# A minibinder against bacterial signal peptidase I

Our target is bacterial signal peptidase I: MAESLNHKSEKPSPPPVPQENPWLEAVKTIVTAGILAFGIRTFVAEARYIPSSSMEPTLQINDRLIIEKVSYHFHKPERGDIVVFSPTAALKAQNFHDAFIKRVIGLPGDKVEVKNGLVYVNGKVLAENYIAEEPNYAFGPVTVPPDQYLVLGDNRNNSYDSHAWGFVPRENLIGRAVVRFWPFNRLGGLDNPDAATNRN

Our starting binder, 88 residues long: KKEQKLIFLLEFLIYALIGAIIDKIFDSLLDKLDEEEEELEREGGSEEEEREVRRKKRIVKKAKRMHFIFYLVIYDLFSPDDLEDDDR

Here is the predicted structure of the unmutated complex.
Amino acid sequence: MAESLNHKSEKPSPPPVPQENPWLEAVKTIVTAGILAFGIRTFVAEARYIPSSSMEPTLQINDRLIIEKVSYHFHKPERGDIVVFSPTAALKAQNFHDAFIKRVIGLPGDKVEVKNGLVYVNGKVLAENYIAEEPNYAFGPVTVPPDQYLVLGDNRNNSYDSHAWGFVPRENLIGRAVVRFWPFNRLGGLDNPDAATNRN
Amino acid sequence: KKEQKLIFLLEFLIYALIGAIIDKIFDSLLDKLDEEEEELEREGGSEEEEREVRRKKRIVKKAKRMHFIFYLVIYDLFSPDDLEDDDR
């Protein structure tokens, strides 16, 4: 009689073939987050904190702001905007390397003069509700060159701004401050540019 | 100032804790789906049941990845850079 074979062979179940490499997925996730974070910071918005008193009373030391970068691709800076800008060539020569924050006072073509505690733009007094103290200096008259801006700190007598070092080229403007998000008790939007024109 | 560094460290730790909690929720969902998949393999589930479990796992994995991306992007957006100190 033919001998029966032991054919209860054990077929090893192959392990499931991995469909995804966990390390590759982690790398893709980190790279995606990095690209999005870089894109948002470069083209959309960034945060800055305030280290100086030059924008008091509007901004206080240690305030944290969102700087918006989108609208200046579609329209020009307006008078009264609070802007962040990279140092000018003159400022870099003085060894300043970090961005500044100041208020736009003069637009291209404006004639700006500071005298008798008042700021004159094109011969008219600029109503300024955001300053606590009138400027104690004289400046100008000057005409703002094309594609350049004249900026002043809201803390007029403690600000290193255009009255000392001149104009800011348009290409140096990084963005516009739109909201304070810290500290929590001072949350809110920053002053509307129209507030300067509405003050009597 | 050591006070400012302590505040940033505390904020980082709180944000990291929130992220870890949400990540653990996703992992818990994936563990339940893994258990369901194993049960279907033991009991010989239908193709439809197996396909549905794999679809759910894929959705949860994508959601976890999207959450982690959003978590990192929001943290970076609200991490402030220095401005020039012109009080001097």
């Amino acid at each position: 009689m033919a001998e029966s074979l032991n054919h209860k062979s054990e077929k090893p179940s192959p392990p499931p073939v991995p469909q995804e490499n966990p390390w590759l997925e982690a790398v893709k996730t980190i790279v995606t987050a990095g690209i999005l974070a870089f894109g948002i910071r470069t083209f959309v918005a960034e945060a800055r904190y305030i280290p100086s008193s030059s924008m008091e009373p509007t901004l206080q030391i240690n305030d944290r702001l969102i700087i918006e970068k989108v609208s200046y691709h579609f329209h020009k800076p307006e008078r009264g905007d609070i802007v962040v800008f990279s140092p000018t060539a003159a400022l870099k020569a003085q060894n300043f390397h970090d961005a500044f924050i100041k208020r736009v006072i003069g637009l291209p073509g404006d004639k700006v003069e500071v005298k008798n505690g008042l700021v004159y733009v094109n011969g008219k007094v600029l109503a300024e509700n955001y300053i606590a103290e009138e400027p104690n200096y004289a400046f100008g008259p000057v005409t703002v060159p094309p594609d350049q801006y004249l900026v002043l700190g809201d803390n007029r007598n403690n600000s290193y701004d255009s009255h000392a070092w001149g104009f800011v080229p348009r290409e140096n403007l990084i963005g516009r401050a739109v909201v304070r998000f810290w500290p929590f008790n001072r949350l809110g939007g920053l002053d509307n540019p129209d507030a300067a024109t509405n003050r009597n | 100032k050591k006070e400012q560094k302590l505040i940033f460290l505390l904020e980082f730790l709180i944000y990291a804790l929130i992220g870890a909690i949400i990540d653990k929720i996703f992992d818990s969902l994936l563990d339940k789906l893994d258990e369901e998949e194993e049960e279907l393999e033991r009991e010989g589930g239908s193709e439809e049941e197996e396909r549905e479990v794999r679809r759910k796992k894929r959705i949860v994995k994508k959601a976890k990845r999207m959450h982690f991306i959003f978590y990192l992007v929001i943290y970076d957006l609200f991490s402030p850079d220095d401005l020039e100190d012109d009080d001097r």

The binder's second helix lies along a target helix running from Glu25 to Arg41. Its acidic tail then follows the target's strand at Ala47 to Tyr49, reaching the loops around Ser52 and Ala99, while its first helix meets target Arg64.

All structures and effects on binding here are computational judgements of a modelled interface, not measurements. We compare each binder mutant with the reference, the best design so far.

## The tail and neighbouring helices

Mutating phenylalanine 8 to tyrosine, arginine 65 to aspartate and glutamate 84 to tyrosine makes predicted binding much weaker. No reliable pose emerges. In the reference, binder Arg65 pairs with target Glu25, which aspartate could repel, but the other mutations may contribute.

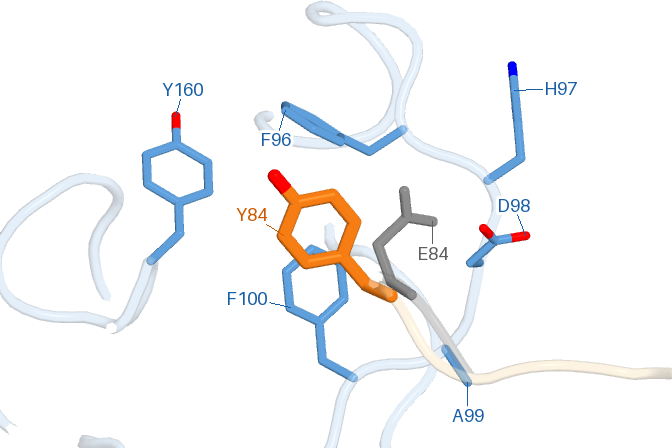
Glutamate 84 to tyrosine near target Phe96, Asp98 and Phe100, with old side chain gray, new orange and target residues blue. These views use one predicted model apiece and draw its polar contacts as dashes; the text goes by what most predictions agree on, which may be fewer bonds.

Against the target, the mutant with leucine 77 to threonine and leucine 83 to phenylalanine is predicted to perform far worse, with no dependable placement. Binder Leu77 rests on target Ala45, and Leu83 nestles among the target's Arg48, Pro51, Val84, Ala99 and Ile101. Threonine offers less greasy surface, and phenylalanine may not fit.

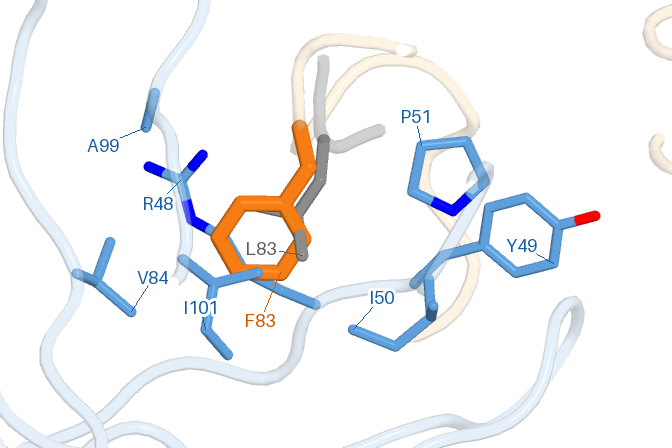
Leucine 83 to phenylalanine among target Pro51, Val84 and Ile101.

As for glutamine 4 to methionine, aspartate 76 to alanine and leucine 83 to aspartate, the binder ends up with much poorer predicted binding. Its position becomes uncertain. Alanine cannot keep the salt bridge to target Arg41, and aspartate brings charge to a largely nonpolar pocket.

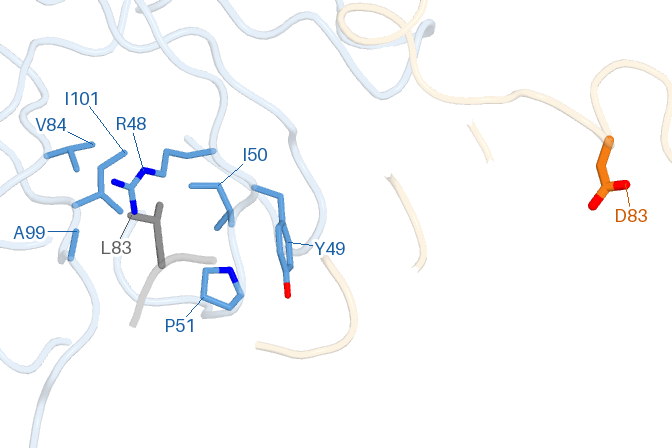
Leucine 83 to aspartate, laid onto the earlier pose, near target Val84 and Ile101.

Arginine 65 to histidine, aspartate 85 to phenylalanine and aspartate 87 to leucine together make modelled binding far weaker. Without a trustworthy pose, we can only suspect the loss of binder Arg65's salt bridge, or of Asp87's hydrogen bonds to target Ser53 and Asn158.

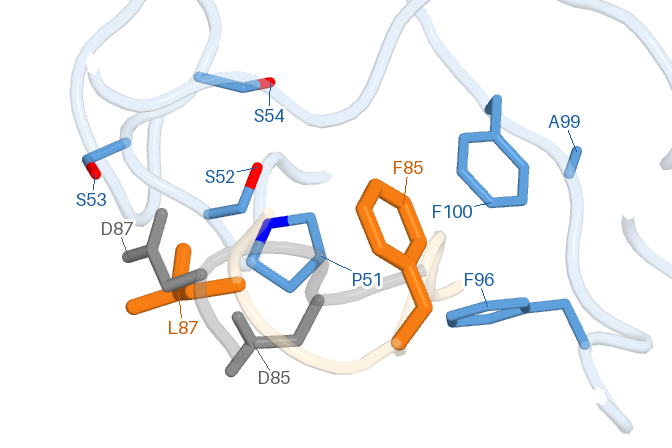
Aspartate 87 to leucine and aspartate 85 to phenylalanine near target Pro51, Ser53 and Phe96.

The mutant with arginine 58 to leucine, aspartate 82 to glutamate and aspartate 87 to asparagine is predicted to outperform the reference, and replaces it. Binder Leu58 grazes target Glu20, where arginine had no steady partner. The longer Glu82 still hydrogen-bonds to target Tyr49 and now reaches Pro51, though a backbone bond to Arg48 goes. Binder Asn87 retains only a bond to target Ser53, while binder Leu83 gains backbone pairing with target Tyr49. We cannot apportion the credit.

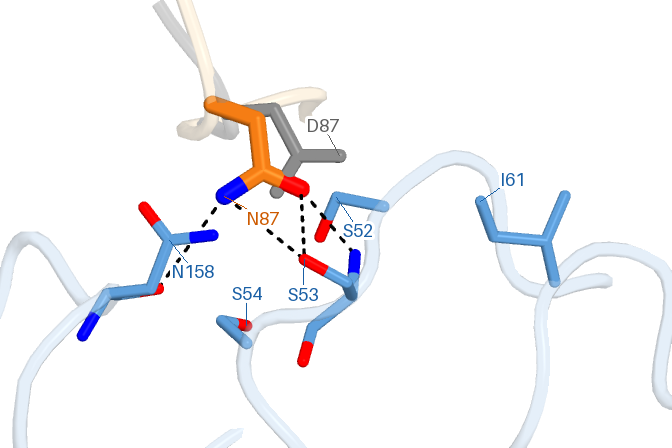
Aspartate 87 to asparagine beside target Ser53 and Asn158.

With isoleucine 69 to proline, the binder ends up binding far worse in the prediction. No convincing pose remains. The isoleucine sits against target Thr29, Thr32 and Ala33, and proline, lacking a backbone hydrogen-bond donor, probably distorts the binder's helix.

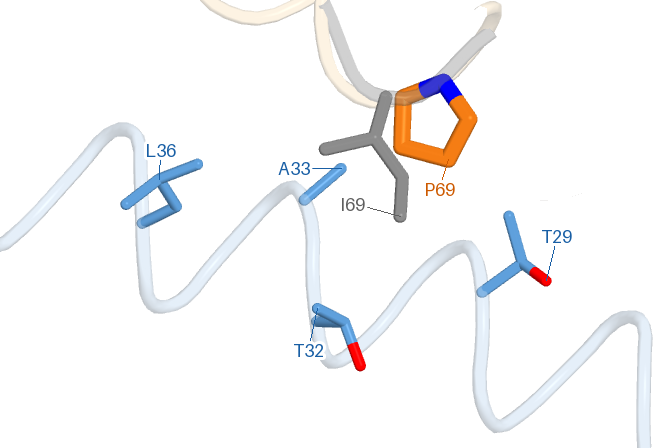
Isoleucine 69 to proline facing target Thr29, Thr32 and Ala33.

Leucine 83 to aspartate plus glutamate 84 to serine makes computed binding much weaker. The placement is unreliable, and once again we have a charge replacing the leucine that contacts target Val84 and Ile101.

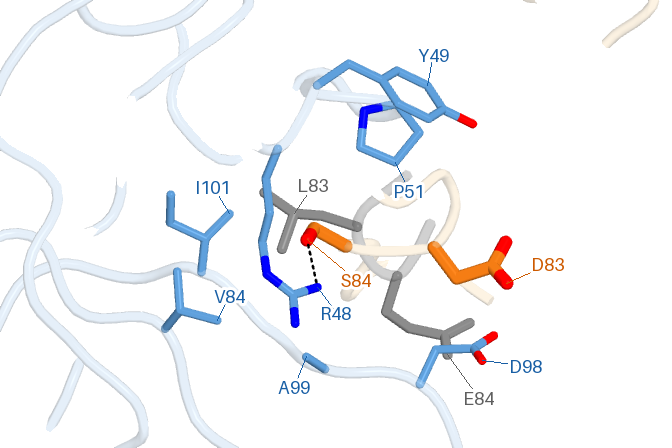
Leucine 83 to aspartate and glutamate 84 to serine near target Val84, Asp98 and Ile101.

The mutant with glutamate 84 to serine and arginine 88 to glutamine is expected to perform on par with the reference, which stays. Serine gives up hydrogen bonds to the target's His97 and Asp98 backbone, but escapes Asp98's like charge and keeps backbone pairing with Ala99. Glutamine touches target Phe96, as arginine does. This points to aspartate 83 as the previous mutant's problem.

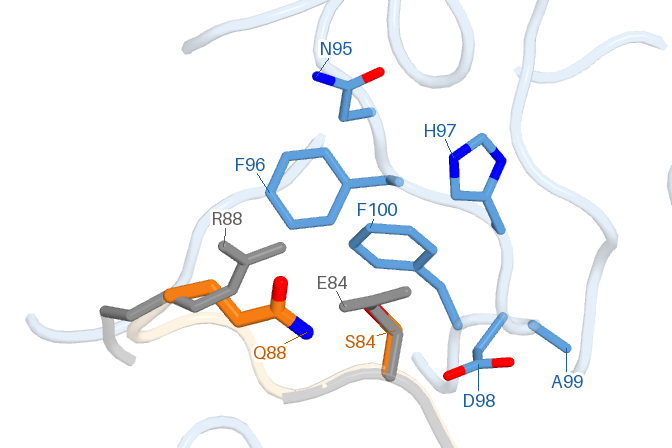
Glutamate 84 to serine and arginine 88 to glutamine near target Phe96 and Asp98.

As for glutamine 4 to threonine and asparagine 87 to histidine, predicted binding ends up about the same. Threonine meets target Tyr49, where glutamine only brushes Asn62 and Arg64. Histidine trades the hydrogen bond to target Ser53 for one to Asn158's backbone. We keep neither.

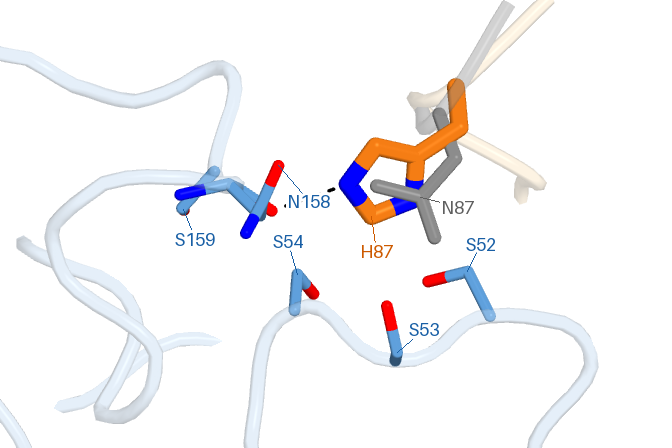
Asparagine 87 to histidine beside target Ser53, Ser54 and Asn158.

Glutamate 84 to alanine with arginine 88 to glutamine leaves modelled binding essentially unchanged, and the reference stands. Glutamine here loses target Phe96, but alanine still pairs with target Ala99. That backbone bond seems to matter more than the glutamate side chain.

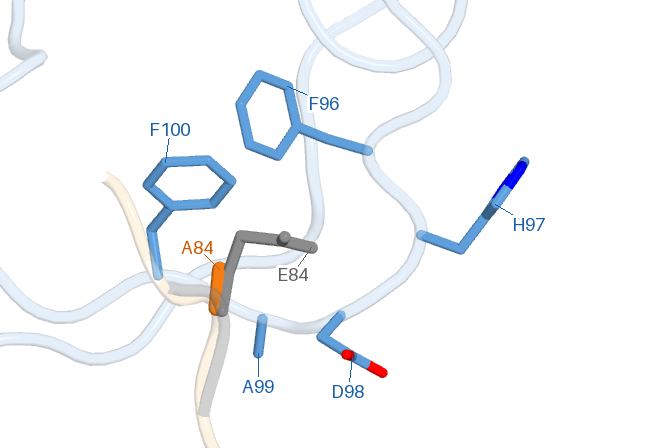
Glutamate 84 to alanine beside target Asp98, Ala99 and Phe100.

## The second helix and adjoining positions

The arginine 51 to tyrosine mutant is predicted to perform better, and becomes the reference. Arginine has no lasting partner, whereas tyrosine lies against target Pro14, Pro15 and Val17. Aromatic rings stack well on prolines, which plausibly explains this single mutation's gain.

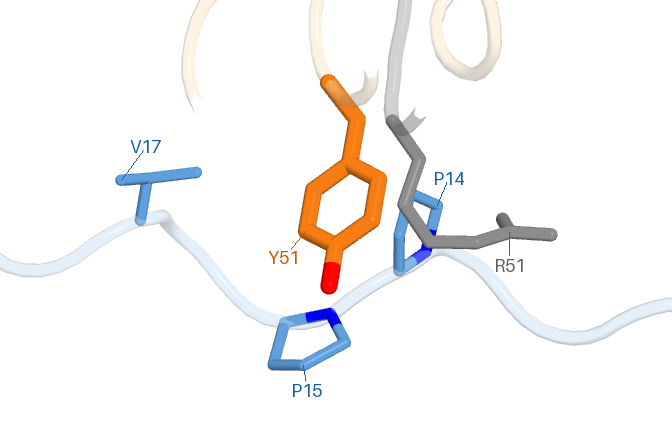
Arginine 51 to tyrosine against target Pro14, Pro15 and Val17.

With leucine 58 to valine, lysine 61 to histidine and valine 73 to lysine, predicted binding ends up far worse. No pose is dependable. Binder Leu58 by now covers target Val17, Pro18 and Glu20, and valine may fall short. Lysine 73 also puts a long, charged chain opposite target Ala37.

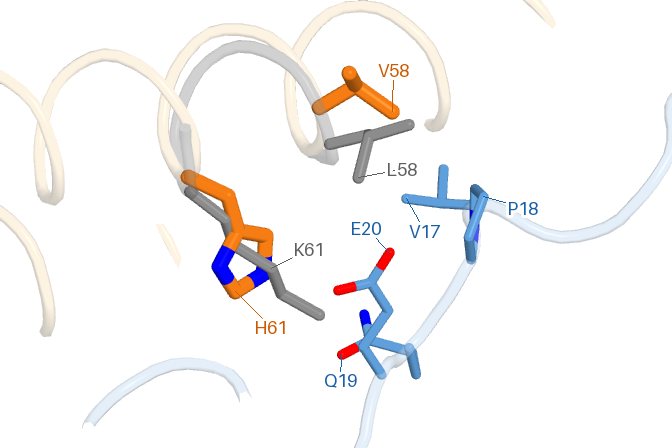
Leucine 58 to valine and lysine 61 to histidine near target Val17, Pro18 and Glu20.

Aspartate 76 to serine makes no real difference to computed binding, so we retain aspartate. The salt bridge to target Arg41 and contact with Ala37 disappear, while the backbone hydrogen bond to Arg41 survives. The charge pair appears dispensable here.

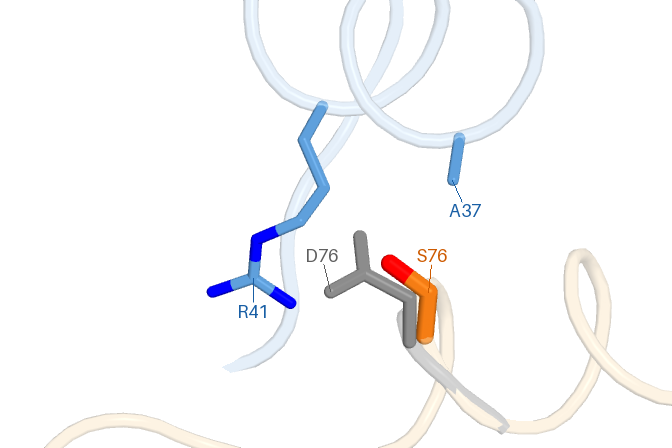
Aspartate 76 to serine beside target Ala37 and Arg41.

The mutant with leucine 77 to lysine, phenylalanine 78 to methionine and aspartate 85 to tryptophan is predicted to perform much worse. It finds no reliable position. The original residues touch the target's Ala45, its Ile66 and Phe181, and its Pro51, respectively, so disrupted nonpolar packing is one possible cause.

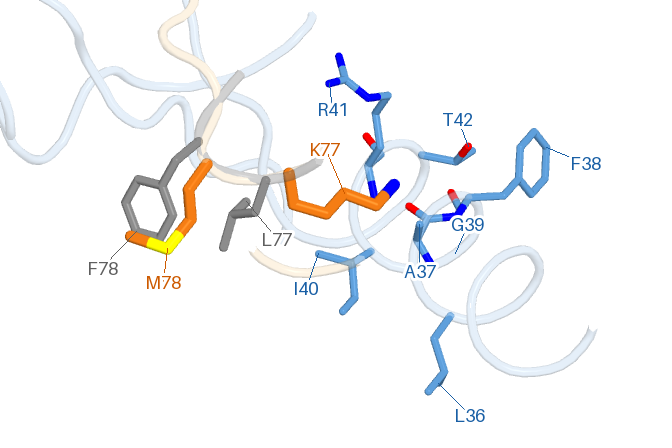
Leucine 77 to lysine and phenylalanine 78 to methionine, laid onto the earlier pose, with target Leu36 through Thr42.

As for lysine 1 to serine and leucine 72 to valine, the binder ends up with better predicted binding, and we carry both forward. Serine brushes target Tyr49, where lysine has no steady contact. Valine keeps leucine's contact with target Ala33, and binder Phe68 now reaches target Ile30. The smaller side chain may let the helices settle together, though neither mutation is tested alone.

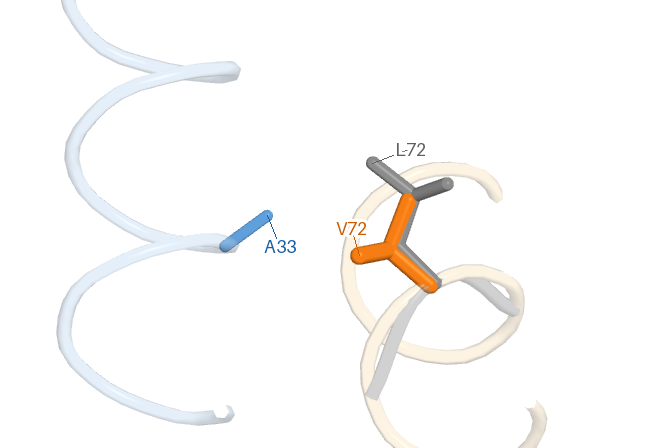
Leucine 72 to valine against target Ala33.

Glutamate 11 to glutamine, isoleucine 69 to aspartate and serine 79 to tryptophan make predicted binding much weaker. Glutamine reduces the salt bridge with target Arg64 to a hydrogen bond. Aspartate loses target Thr29 and sets a charge against Ala33, and tryptophan loses the backbone bond to target Arg41. New contacts, including glutamine's with target Trp182, apparently cannot compensate.

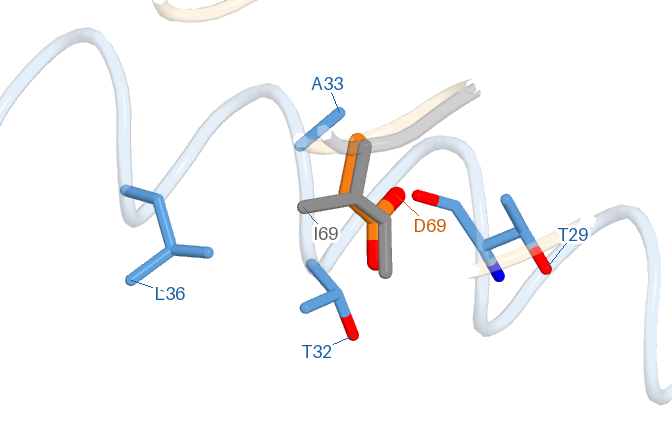
Isoleucine 69 to aspartate near target Thr29, Thr32 and Ala33.

The glutamine 4 to methionine mutant is expected to perform on par with the reference, which we keep. Both side chains touch target Tyr49, and methionine replaces a hydrogen bond to target Asn62 with packing, apparently an even trade.

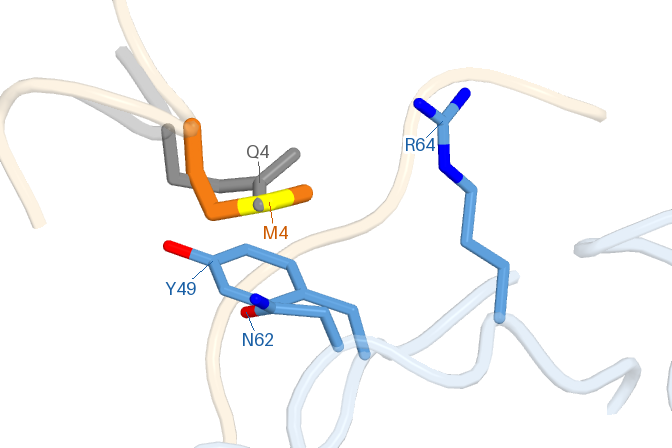
Glutamine 4 to methionine beside target Tyr49, Asn62 and Arg64.

## The whole interface

The best design carries Ser1, Tyr51, Leu58, Val72, Glu82 and Asn87, and its predicted binding is far better than the start's, with a confidently modelled interface: SKEQKLIFLLEFLIYALIGAIIDKIFDSLLDKLDEEEEELEREGGSEEEEYEVRRKKLIVKKAKRMHFIFYVVIYDLFSPDELEDDNR

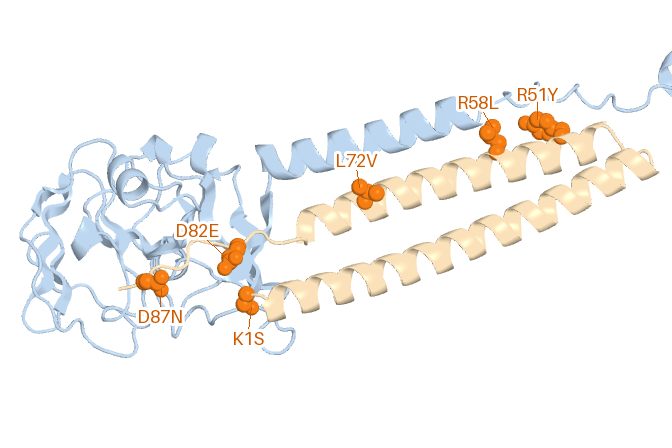
The final complex, target pale blue and binder pale orange, with side chains differing from the start as orange spheres.

So what does this target want? The predictions favor an aromatic ring at binder position 51 against the target's prolines, and an unbroken helix with nonpolar side chains at 58, 68, 69, 72, 73, 77 and 78. They favor leucine at 83 in the pocket by target Val84 and Ile101, with tail backbone pairing to target Ala47, Tyr49 and Ala99.

The favored designs also keep salt bridges from binder Glu11, Arg65, Asp81 and Asp86 to target Arg64, Glu25, Arg41 and Lys102, respectively, though none is tested alone. Binder positions 4, 76, 84, 87 and 88 tolerate some substitutions.

The predictions disfavor proline at 69 and aspartate at 83. More tentatively, since these come only in combinations, they argue against charge at 69, 73 or 77 and bulky aromatics at 79 or 83 to 85.